The target is the RNA polymerase-associated protein CTR9-like, from Bilateria.

Target sequence: MAAGSIEIPLRDTDEVIELDLDQLPEGDEVLSILRQEVAPLHIWVTLALEYYKSNYVEDFVKILDASRTDAGLDYPNFERDQMRALDTLAAFYVQKAHKEKNKDKKRELFTQATLLYTTADKIIMYDQLKLISFSIITVISAHKFGFSFLETL

Starting nanobody, numbered sequentially along the chain: QVQLVESGGGLVQAGGSLRLSCAASGRINDGYIVGWFRQAPGKEREFVAAIPLGSNIKYYADSVKGRFTISRDNAKNTVYLQMNSLKPEDTAVYYCAAVEGGIYLFLAEEGVYWGQGTQVTVSS

Predicted structure:
């Protein structure tokens, strides 16, 4: 696949930032930009996944975790992206827990995933009943499947 | 003191391409952002694109994204603007500009060093 790009709109003007996916900036630099521009959450999620694909796992976690408090939510259906971010991060902790040999650290990782599930329950309650049911099934399936899903990204 | 010299302008037919160069000299360092503005006859000068010398972050006006690409060669202290799919409305004098600081100072044109400009004319 040819290299692509992700655009981050500037908050105060019509200008855009273009990030080349084959030359990702340092994670702390991109995080500073995402915060300064209050970038829409879907951009945070997309960008974090690109860092994961490039094996910058620490930056992946840092971006997703910061998105929970710092991302822009002023767009329709942002709740879907909140669920994507939480599901992605939870799946990562489950995957890491399965590989962890220390029983106490393994328990901590599963606890982190559970906390993310609890947060997701609040978000699911904003959806219609049928969407809430579908979303819960999808999240459960993604955790069983997401262990392999993150590896294929 | 920073000096900027543009080159690469000219006449081209719609749909064509041009590459502008901006050679920077003087007291310039990685804390600078360098880029381009343009001014068409009878219009206000407008931002086109910019790149910090210390990062791979590229900034574009919405009107040129996807068609123009900014890049730099730090060994030569030169910034390039590759302009593809040119339209008659891209006709303007293109000015290289530099400031020590970030994109918002650059957009505000505060403390900016300017080049002399190079004419780009896109015929129908």
């Amino acid at each position: 696949m040819a290299a692509g790009s992700i655009e981050i709109p500037l908050r105060d003007t019509d200008e855009v930032i273009e990030l080349d996916l084959d030359q990702l900036p340092e994670g702390d630099e991109v995080l500073s930009i995402l915060r300064q521009e209050v970038a829409p959450l879907h951009i945070w999620v997309t960008l974090a996944l690109e860092y994961y694909k490039s094996n910058y796992v620490e930056d992946f976690v840092k971006i997703l975790d910061a998105s929970r408090t710092d991302a822009g939510l002023d767009y329709p259906n942002f709740e879907r992206d909140q669920m994507r971010a939480l599901d992605t991060l939870a799946a990562f902790y489950v995957q890491k827990a399965h590989k962890e040999k220390n029983k106490d650290k393994k328990r901590e990782l599963f606890t982190q995933a559970t906390l993310l599930y609890t947060t997701a329950d609040k978000i699911i309650m904003y959806d219609q009943l049928k969407l809430i049911s579908f979303s819960i099934i999808t999240v459960i399936s993604a955790h069983k499947f997401g262990f392999s899903f993150l590896e294929t990204l | 003191q920073v000096q900027l010299v543009e080159s690469g302008g000219g006449l081209v037919q719609a749909g064509g391409s041009l590459r502008l160069s901006c050679a920077a000299s003087g007291r310039i360092n990685d804390g600078y952002i360098v880029g381009w503005f343009r001014q068409a006859p009878g219009k206000e000068r407008e931002f086109v694109a910019a790149i910090p010398l210390g990062s791979n972050i590229k900034y574009y006006a919405d009107s040129v994204k996807g068609r123009f690409t900014i890049s730099r060669d730090n060994a030569k202290n030169t910034v390039y603007l590759q302009m593809n799919s040119l339209k008659p409305e891209d006709t303007a004098v293109y000015y290289c500009a530099a400031v020590e600081g970030g994109i918002y100072l650059f957009l505000a044109e505060e403390g900016v060093y300017w080049g002399q400009g190079t004419q780009v004319t896109v015929s129908s």

All structures and outcomes described here are computed predictions, and none comes from an experiment.

The first trial makes the mutation I57V in the binder's CDR2, where Ile57 rests against the target's Ile17, Pro25, Glu29 and Ile33. I57V likely disfavors complex formation, and strongly. The variant cannot be placed on the target with confidence. Valine is only one carbon smaller, which suggests that this mostly hydrophobic patch needs a close fit. The starting design remains the parent sequence, the best design so far and the one to which the next mutation is applied.

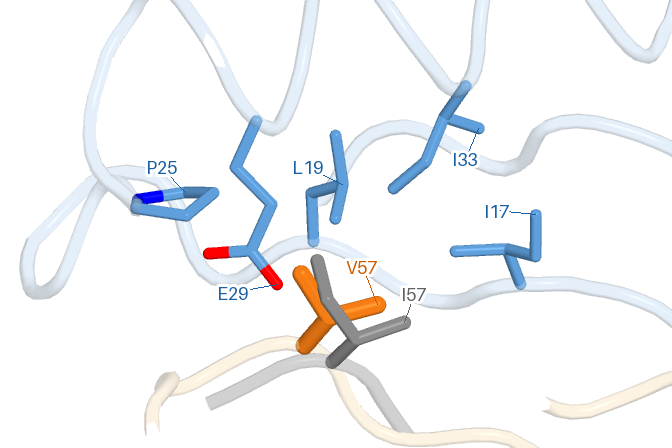
I57V with target residues Ile17, Leu19, Pro25, Glu29 and Ile33, showing the old side chain in gray, the new one in orange and the target's residues in blue. Each close-up shows one of several predicted models, with close polar atoms joined by dashes; the text goes by what most predictions agree on, which may be fewer bonds.

Trial 2 makes Y104R in CDR3. The binder's Tyr104 lies against the target's Glu37, a helix residue, and hydrogen-bonds to it. Carrying Y104R, the binder is predicted to attach more firmly. Arg104 forms a salt bridge with Glu37, hydrogen-bonds to the backbone of the target's Arg11 and packs against its Leu10. The binder's Ile103 also reaches Leu10, while Tyr59 loses touch with it. A long, positive side chain probably suits this acidic surface better than a neutral ring does. Y104R joins the parent sequence.

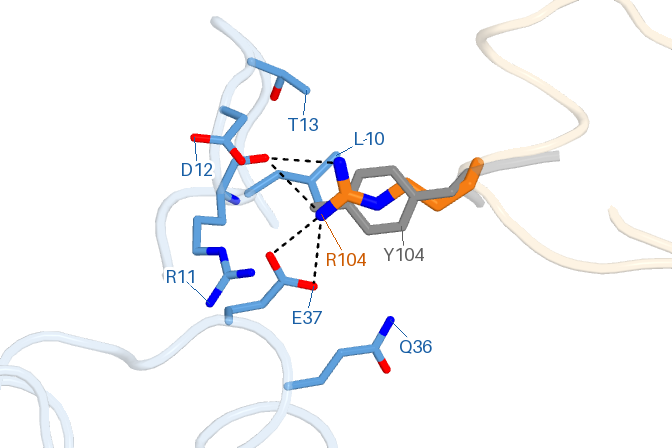
Y104R with target residues Leu10, Arg11, Asp12 and Glu37.

Trial 3 tests K58N in CDR2. The binder's Lys58 makes a backbone-to-backbone hydrogen bond with Glu18 on a target strand, and its side chain forms a salt bridge with Asp20. The binder bearing K58N falls far below the parent sequence in the prediction. No reliable binding mode emerges. Asparagine keeps the backbone groups, so the cause may be that a short, polar side chain sits poorly along this strand. Lys58 stays.

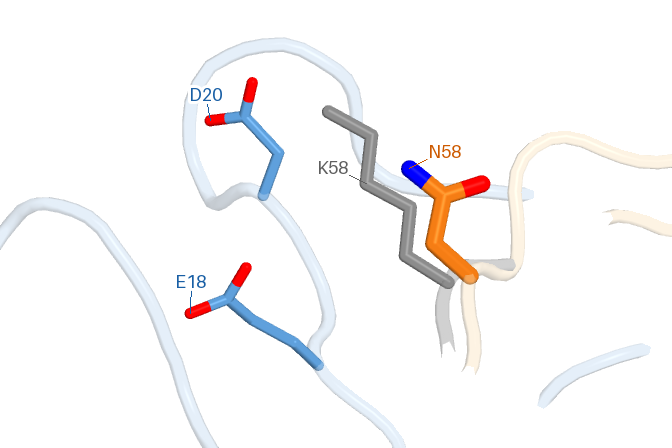
K58N with target residues Glu18 and Asp20.

In trial 4, L107S replaces the CDR3 leucine that leans on the target's Glu15. The mutation likely disfavors complex formation. Ser107 has no lasting contact with the target. The binder's Lys65 also comes away from target Val16, and Arg104 leaves Leu10, which Tyr59 touches again. Serine is probably too small to cover the nonpolar stem of Glu15, and the mutation is dropped.

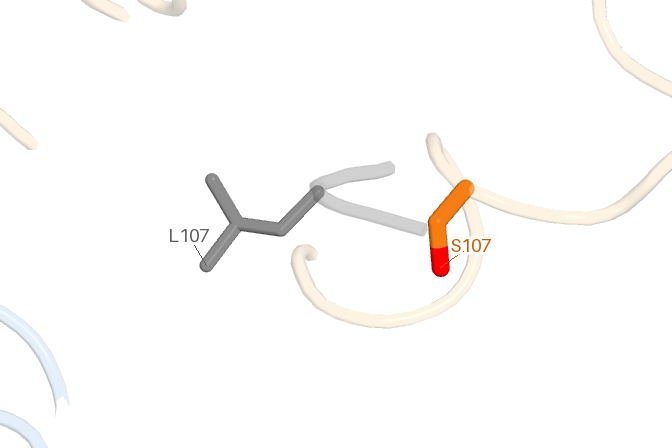
L107S, with no target residue near enough to be drawn.

Trial 5 combines I57K and Y59R in CDR2. In the parent sequence, Ile57 touches the target's Pro25, Glu29 and Ile33, and Tyr59 touches its Ile17. Carrying both mutations, the binder is expected to attach much less firmly. Its position on the target becomes uncertain. Although the target is acidic, these positions face largely nonpolar residues, where burying a charge would be costly. Either mutation could be responsible, and neither is kept.

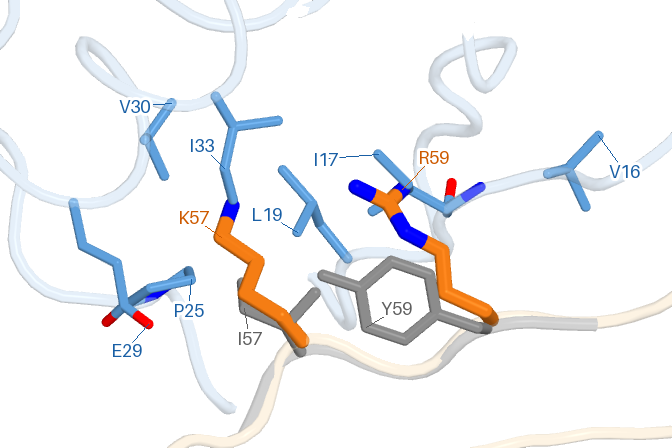
I57K and Y59R with target residues including Ile17, Pro25, Glu29 and Ile33.

Trial 6 pairs S55T with I57F. The binder's Ser55, also in CDR2, hydrogen-bonds to the target's Glu29, while Ile57 sits against Pro25, Glu29 and Ile33. The double mutant is predicted to underperform the parent sequence by a wide margin. It has no dependable docked structure. A phenyl ring may be the wrong shape for the space isoleucine fills, or threonine's extra methyl may disturb the hydrogen bond. The trial cannot separate these possibilities, and both mutations are discarded.

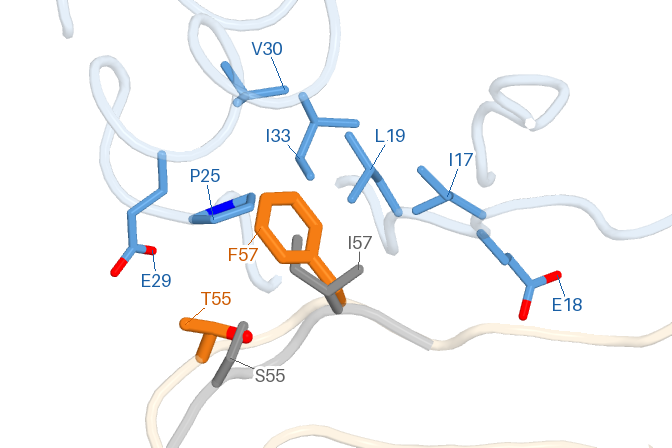
S55T and I57F with target residues including Ile17, Pro25, Glu29 and Ile33.

Trial 7 returns to the binder's Leu107, which packs against target Glu15, with L107N. This mutation likely weighs heavily against complex formation. The prediction settles on no convincing arrangement of the two proteins. Asparagine resembles leucine in outline but is polar, so size alone does not seem to satisfy this position. The parent sequence is unchanged.

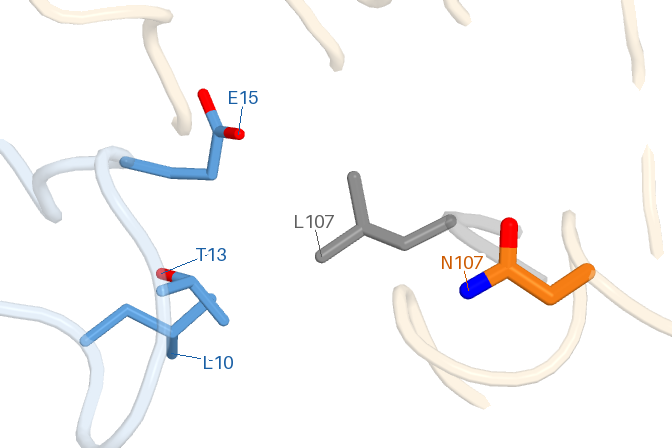
L107N with target residues Leu10, Thr13 and Glu15.

Trial 8 makes S55Q and K58E together. The binder's Ser55 hydrogen-bonds to target Glu29, and Lys58 pairs with the backbone of Glu18 and the charge of Asp20. With these mutations, the binder should attach far less firmly, according to the prediction. The complex has no trustworthy geometry. Glu58 would put a negative charge beside two acidic residues, and glutamine may be too long to stand in for serine, though neither effect is isolated. Both are left behind.

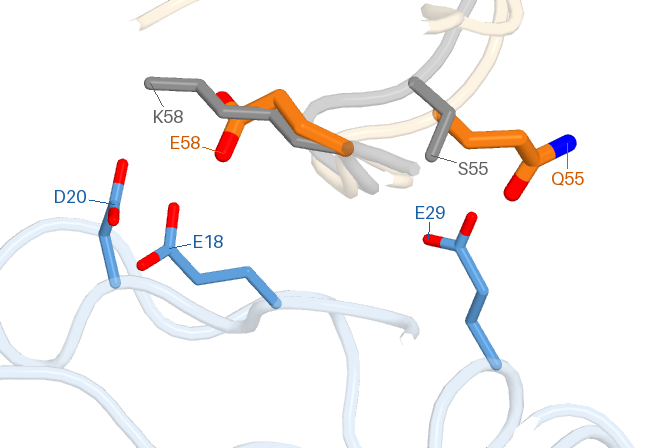
S55Q and K58E with target residues Glu18, Asp20 and Glu29.

Trial 9 combines Y59L in CDR2 with F106M in CDR3. The binder's Tyr59 touches target Ile17, whereas Phe106 has no persistent contact with the target. The binder bearing both is computed to outperform the parent sequence. Leu59 nestles against Leu10, Glu15 and Ile17, while Met106 makes no lasting contact either.

Nearby binder residues adjust. Asn56 meets target Pro25, Ile57 lets go of Glu29, and Ile103 moves from Leu10 to Ile17. Arg104 trades its hydrogen bond to the Arg11 backbone for a salt bridge with Asp12. Leucine plausibly fits this nonpolar spot better than tyrosine, but an indirect contribution from Met106 cannot be excluded. Both mutations enter the parent sequence.

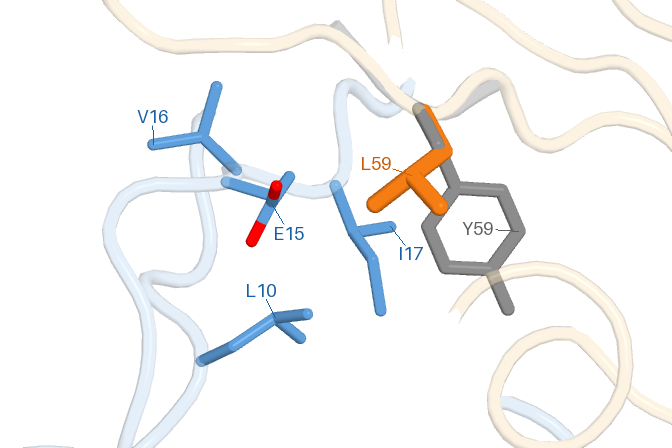
Y59L with target residues Leu10, Glu15, Val16 and Ile17.

Trial 10 tests R104L, at the binder arginine that now forms salt bridges with the target's Asp12 and Glu37. R104L likely disfavors complex formation to a large degree. No credible bound structure is found. Leucine can offer these carboxylates neither a charge, as arginine does, nor a hydrogen bond, as tyrosine did for Glu37, which probably explains the loss. Arg104 is retained.

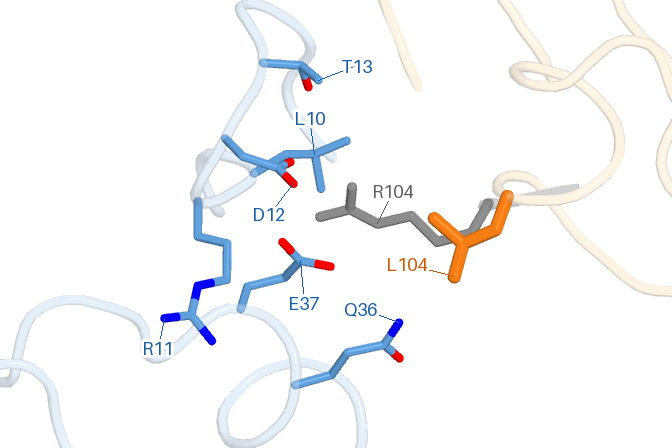
R104L with target residues Leu10, Arg11, Asp12 and Glu37.

Trial 11 changes two CDR2 residues through N56L and L59H. Asn56 rests on the target's Pro25, and Leu59 on its Leu10, Glu15 and Ile17. Carrying this pair, the binder is modelled as attaching much less firmly. Where it would sit is left unresolved. Histidine may be too polar for the space between Leu10 and Ile17, although N56L could share the blame. Neither mutation goes forward.

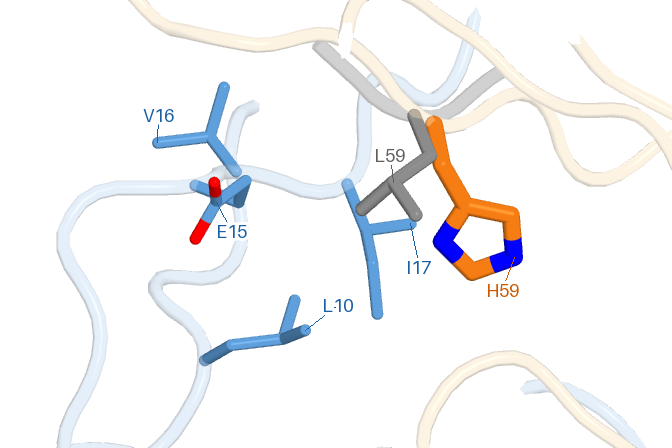
L59H with target residues Leu10, Glu15, Val16 and Ile17.

Trial 12 shortens two CDR3 side chains with I103V and L107V. Ile103 contacts the target's Ile17, and Leu107 its Glu15. The resulting binder trails the parent sequence badly in the prediction. Val103 still reaches Ile17, but Val107 no longer holds a contact with the target. The binder's Asn56 also loses Pro25, and Arg104 loses its salt bridge to Asp12. The missing reach at position 107 would agree with the serine result, but I103V may contribute too. Both are set aside.

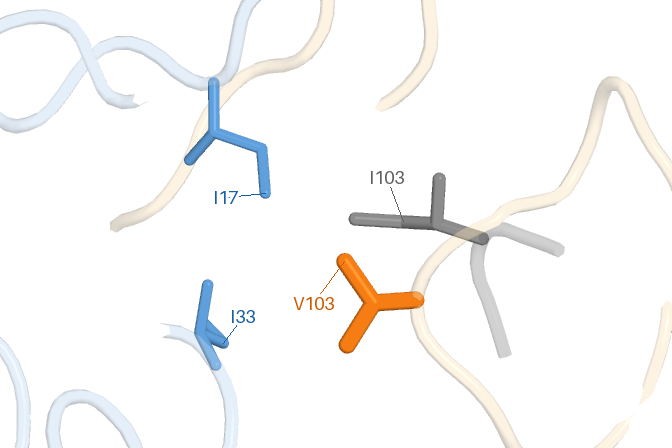
I103V with target residues Ile17 and Ile33.

Trial 13 makes K58M, at the binder lysine that bonds to the backbone of target Glu18 and forms a salt bridge with Asp20. K58M likely leaves complex formation about where it was. Met58 preserves the backbone hydrogen bond and lays its side chain against Glu18, but the salt bridge is gone. The positive charge therefore seems dispensable when another long side chain supplies packing in its place. With no clear gain, the parent sequence keeps Lys58.

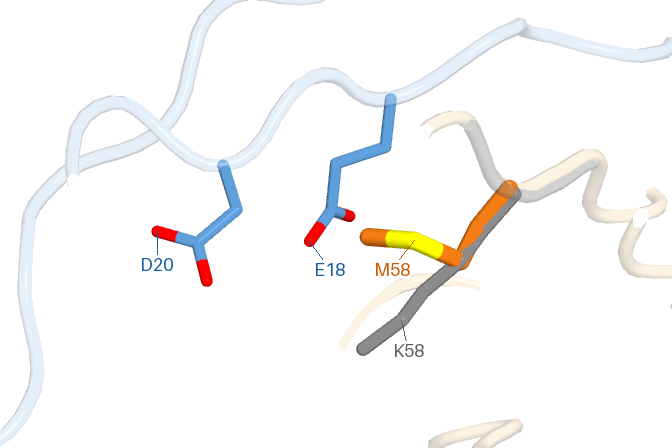
K58M with target residues Glu18 and Asp20.

In trial 14, L107F puts an aromatic ring where the binder's leucine meets target Glu15. Carrying L107F, the binder is predicted to attach far less firmly. Phe107 touches both Glu15 and Leu10, and the framework residue Asp62 gains a backbone hydrogen bond with target Asp14. However, the binder's Ile103 loses Ile17, and Arg104 loses its salt bridge to Asp12. The larger ring may make its new contact at the cost of displacing the rest of CDR3. Leu107 stays.

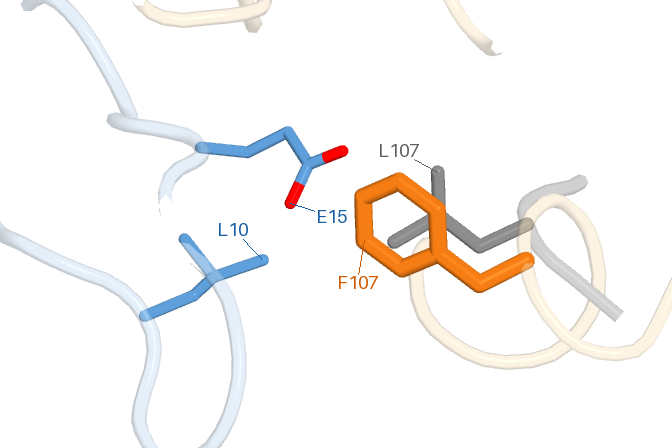
L107F with target residues Leu10 and Glu15.

Trial 15 makes V112A at a CDR3 position that has no sustained contact with the target. The binder bearing V112A outperforms the parent sequence in the prediction. Ala112 does not engage the target either, so the contacts do not explain the gain. An effect on the shape or flexibility of the loop is possible but speculative. V112A becomes part of the parent sequence.

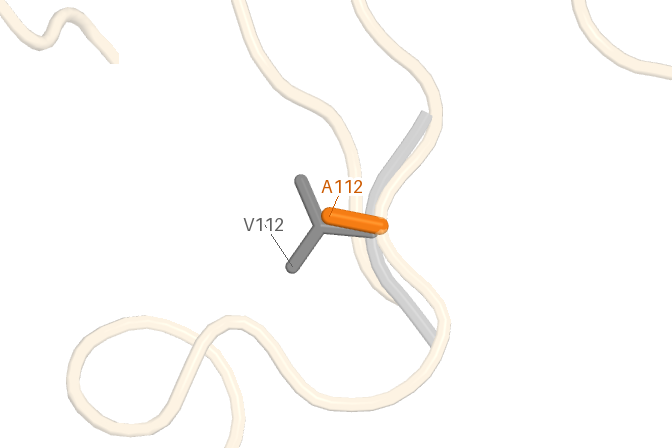
V112A, with no target residue near enough to be drawn.

Trial 16 applies K58N to the updated parent sequence, in which Lys58 still engages the target's Glu18 backbone and Asp20 side chain. K58N likely disfavors complex formation here too, though less severely than in trial 3. Asn58 keeps the backbone hydrogen bond, but it has neither lysine's salt bridge nor methionine's packing on Glu18. Together, these variants suggest that the position needs a side chain long enough to add something to the backbone pairing. The mutation is not kept.

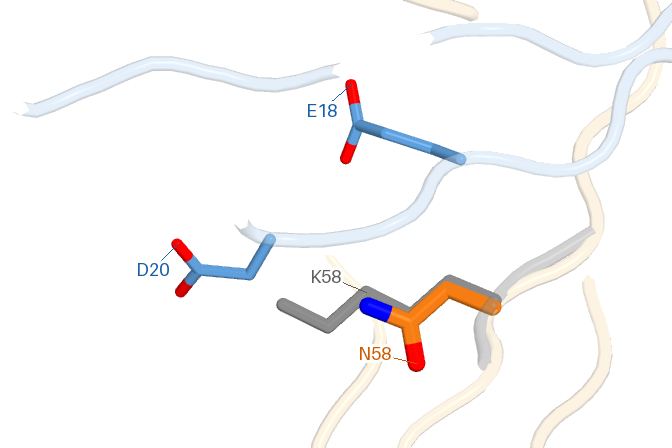
K58N with target residues Glu18 and Asp20.

Trial 17 likewise tries L107N in the current parent sequence, where Leu107 still lies against target Glu15. With L107N, the binder is expected to hold the target much less firmly. This time Asn107 hydrogen-bonds to Glu15, and the binder's Asp62 makes a backbone hydrogen bond with target Asp14, but Leu59 loses its contact with Glu15. Exposed hydrogen bonds compete with water, and these apparently do not make up for the lost nonpolar packing. Leucine is retained.

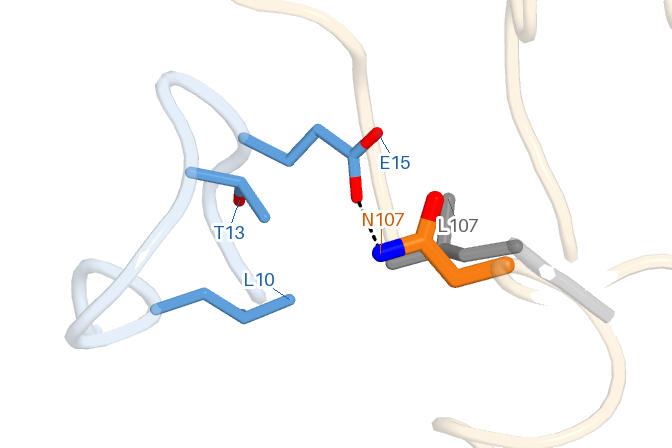
L107N with target residues Leu10, Thr13 and Glu15.

Trial 18 makes N56F in CDR2, where the binder's asparagine touches target Pro25. The binder bearing N56F is predicted to perform much like the parent sequence. Phe56 packs against Gln23, in the same target loop, instead of Pro25. One peripheral contact seems to replace another of similar worth, and the mutation is not adopted.

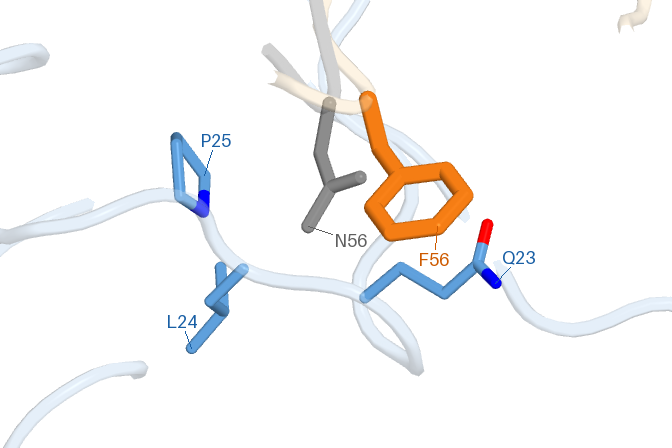
N56F with target residues Gln23, Leu24 and Pro25.

The best design overall is the one from trial 15, which carries Y59L, Y104R, F106M and V112A. It is predicted to bind far better than the starting nanobody, although its modelled interface is only moderately certain.

Final sequence: QVQLVESGGGLVQAGGSLRLSCAASGRINDGYIVGWFRQAPGKEREFVAAIPLGSNIKLYADSVKGRFTISRDNAKNTVYLQMNSLKPEDTAVYYCAAVEGGIRLMLAEEGAYWGQGTQVTVSS

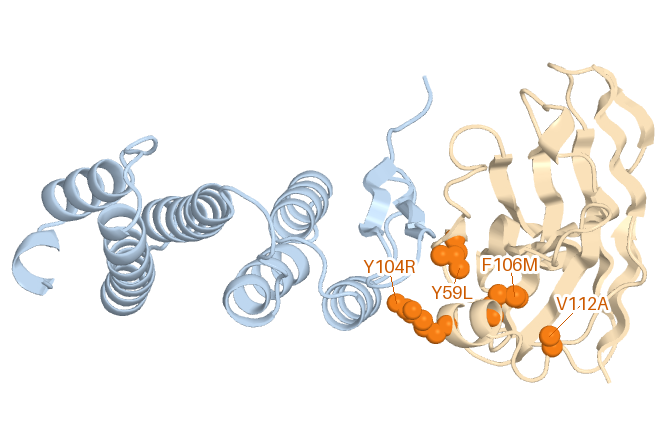
The whole final complex, with the target in pale blue, the binder in pale orange and the side chains that differ from the start as orange spheres.

For this target, the predictions favor a binder that pairs its backbone with the strand running through Val16 and Glu18, using binder residues Tyr60 and Lys58. Position 58 does best with a long side chain, either lysine or methionine. Around this pairing, the binder's Ser55 hydrogen-bonds to target Glu29, while in the framework Phe47 meets Glu15 and Lys65 forms a salt bridge with Glu7. Ser55 is never changed alone and the framework residues are never changed at all, so their individual importance is unknown.

The target's nonpolar residues appear to want closely fitting aliphatic side chains. In the best design, the binder's Ile57 lies against Leu19, Pro25 and Ile33, Leu59 against Leu10, Glu15 and Ile17, and Ile103 against Ile17. Leucine is also the favored residue at position 107, against Glu15. Positive charge is favored at position 104, where arginine reaches both Asp12 and Glu37. Position 56 tolerates phenylalanine, and away from the interface Ala112 helps for reasons the contacts do not reveal.

The predictions argue against shortening Ile57, placing asparagine at 58, making 104 hydrophobic, or replacing Leu107 with a polar or aromatic residue. Paired mutations also cast doubt on charges at 57 and 59, a ring at 57, an acid at 58, histidine at 59 and valine at 107. Although the target is acidic, the predictions favor positive charge where it can meet a carboxylate, and snug nonpolar packing in between.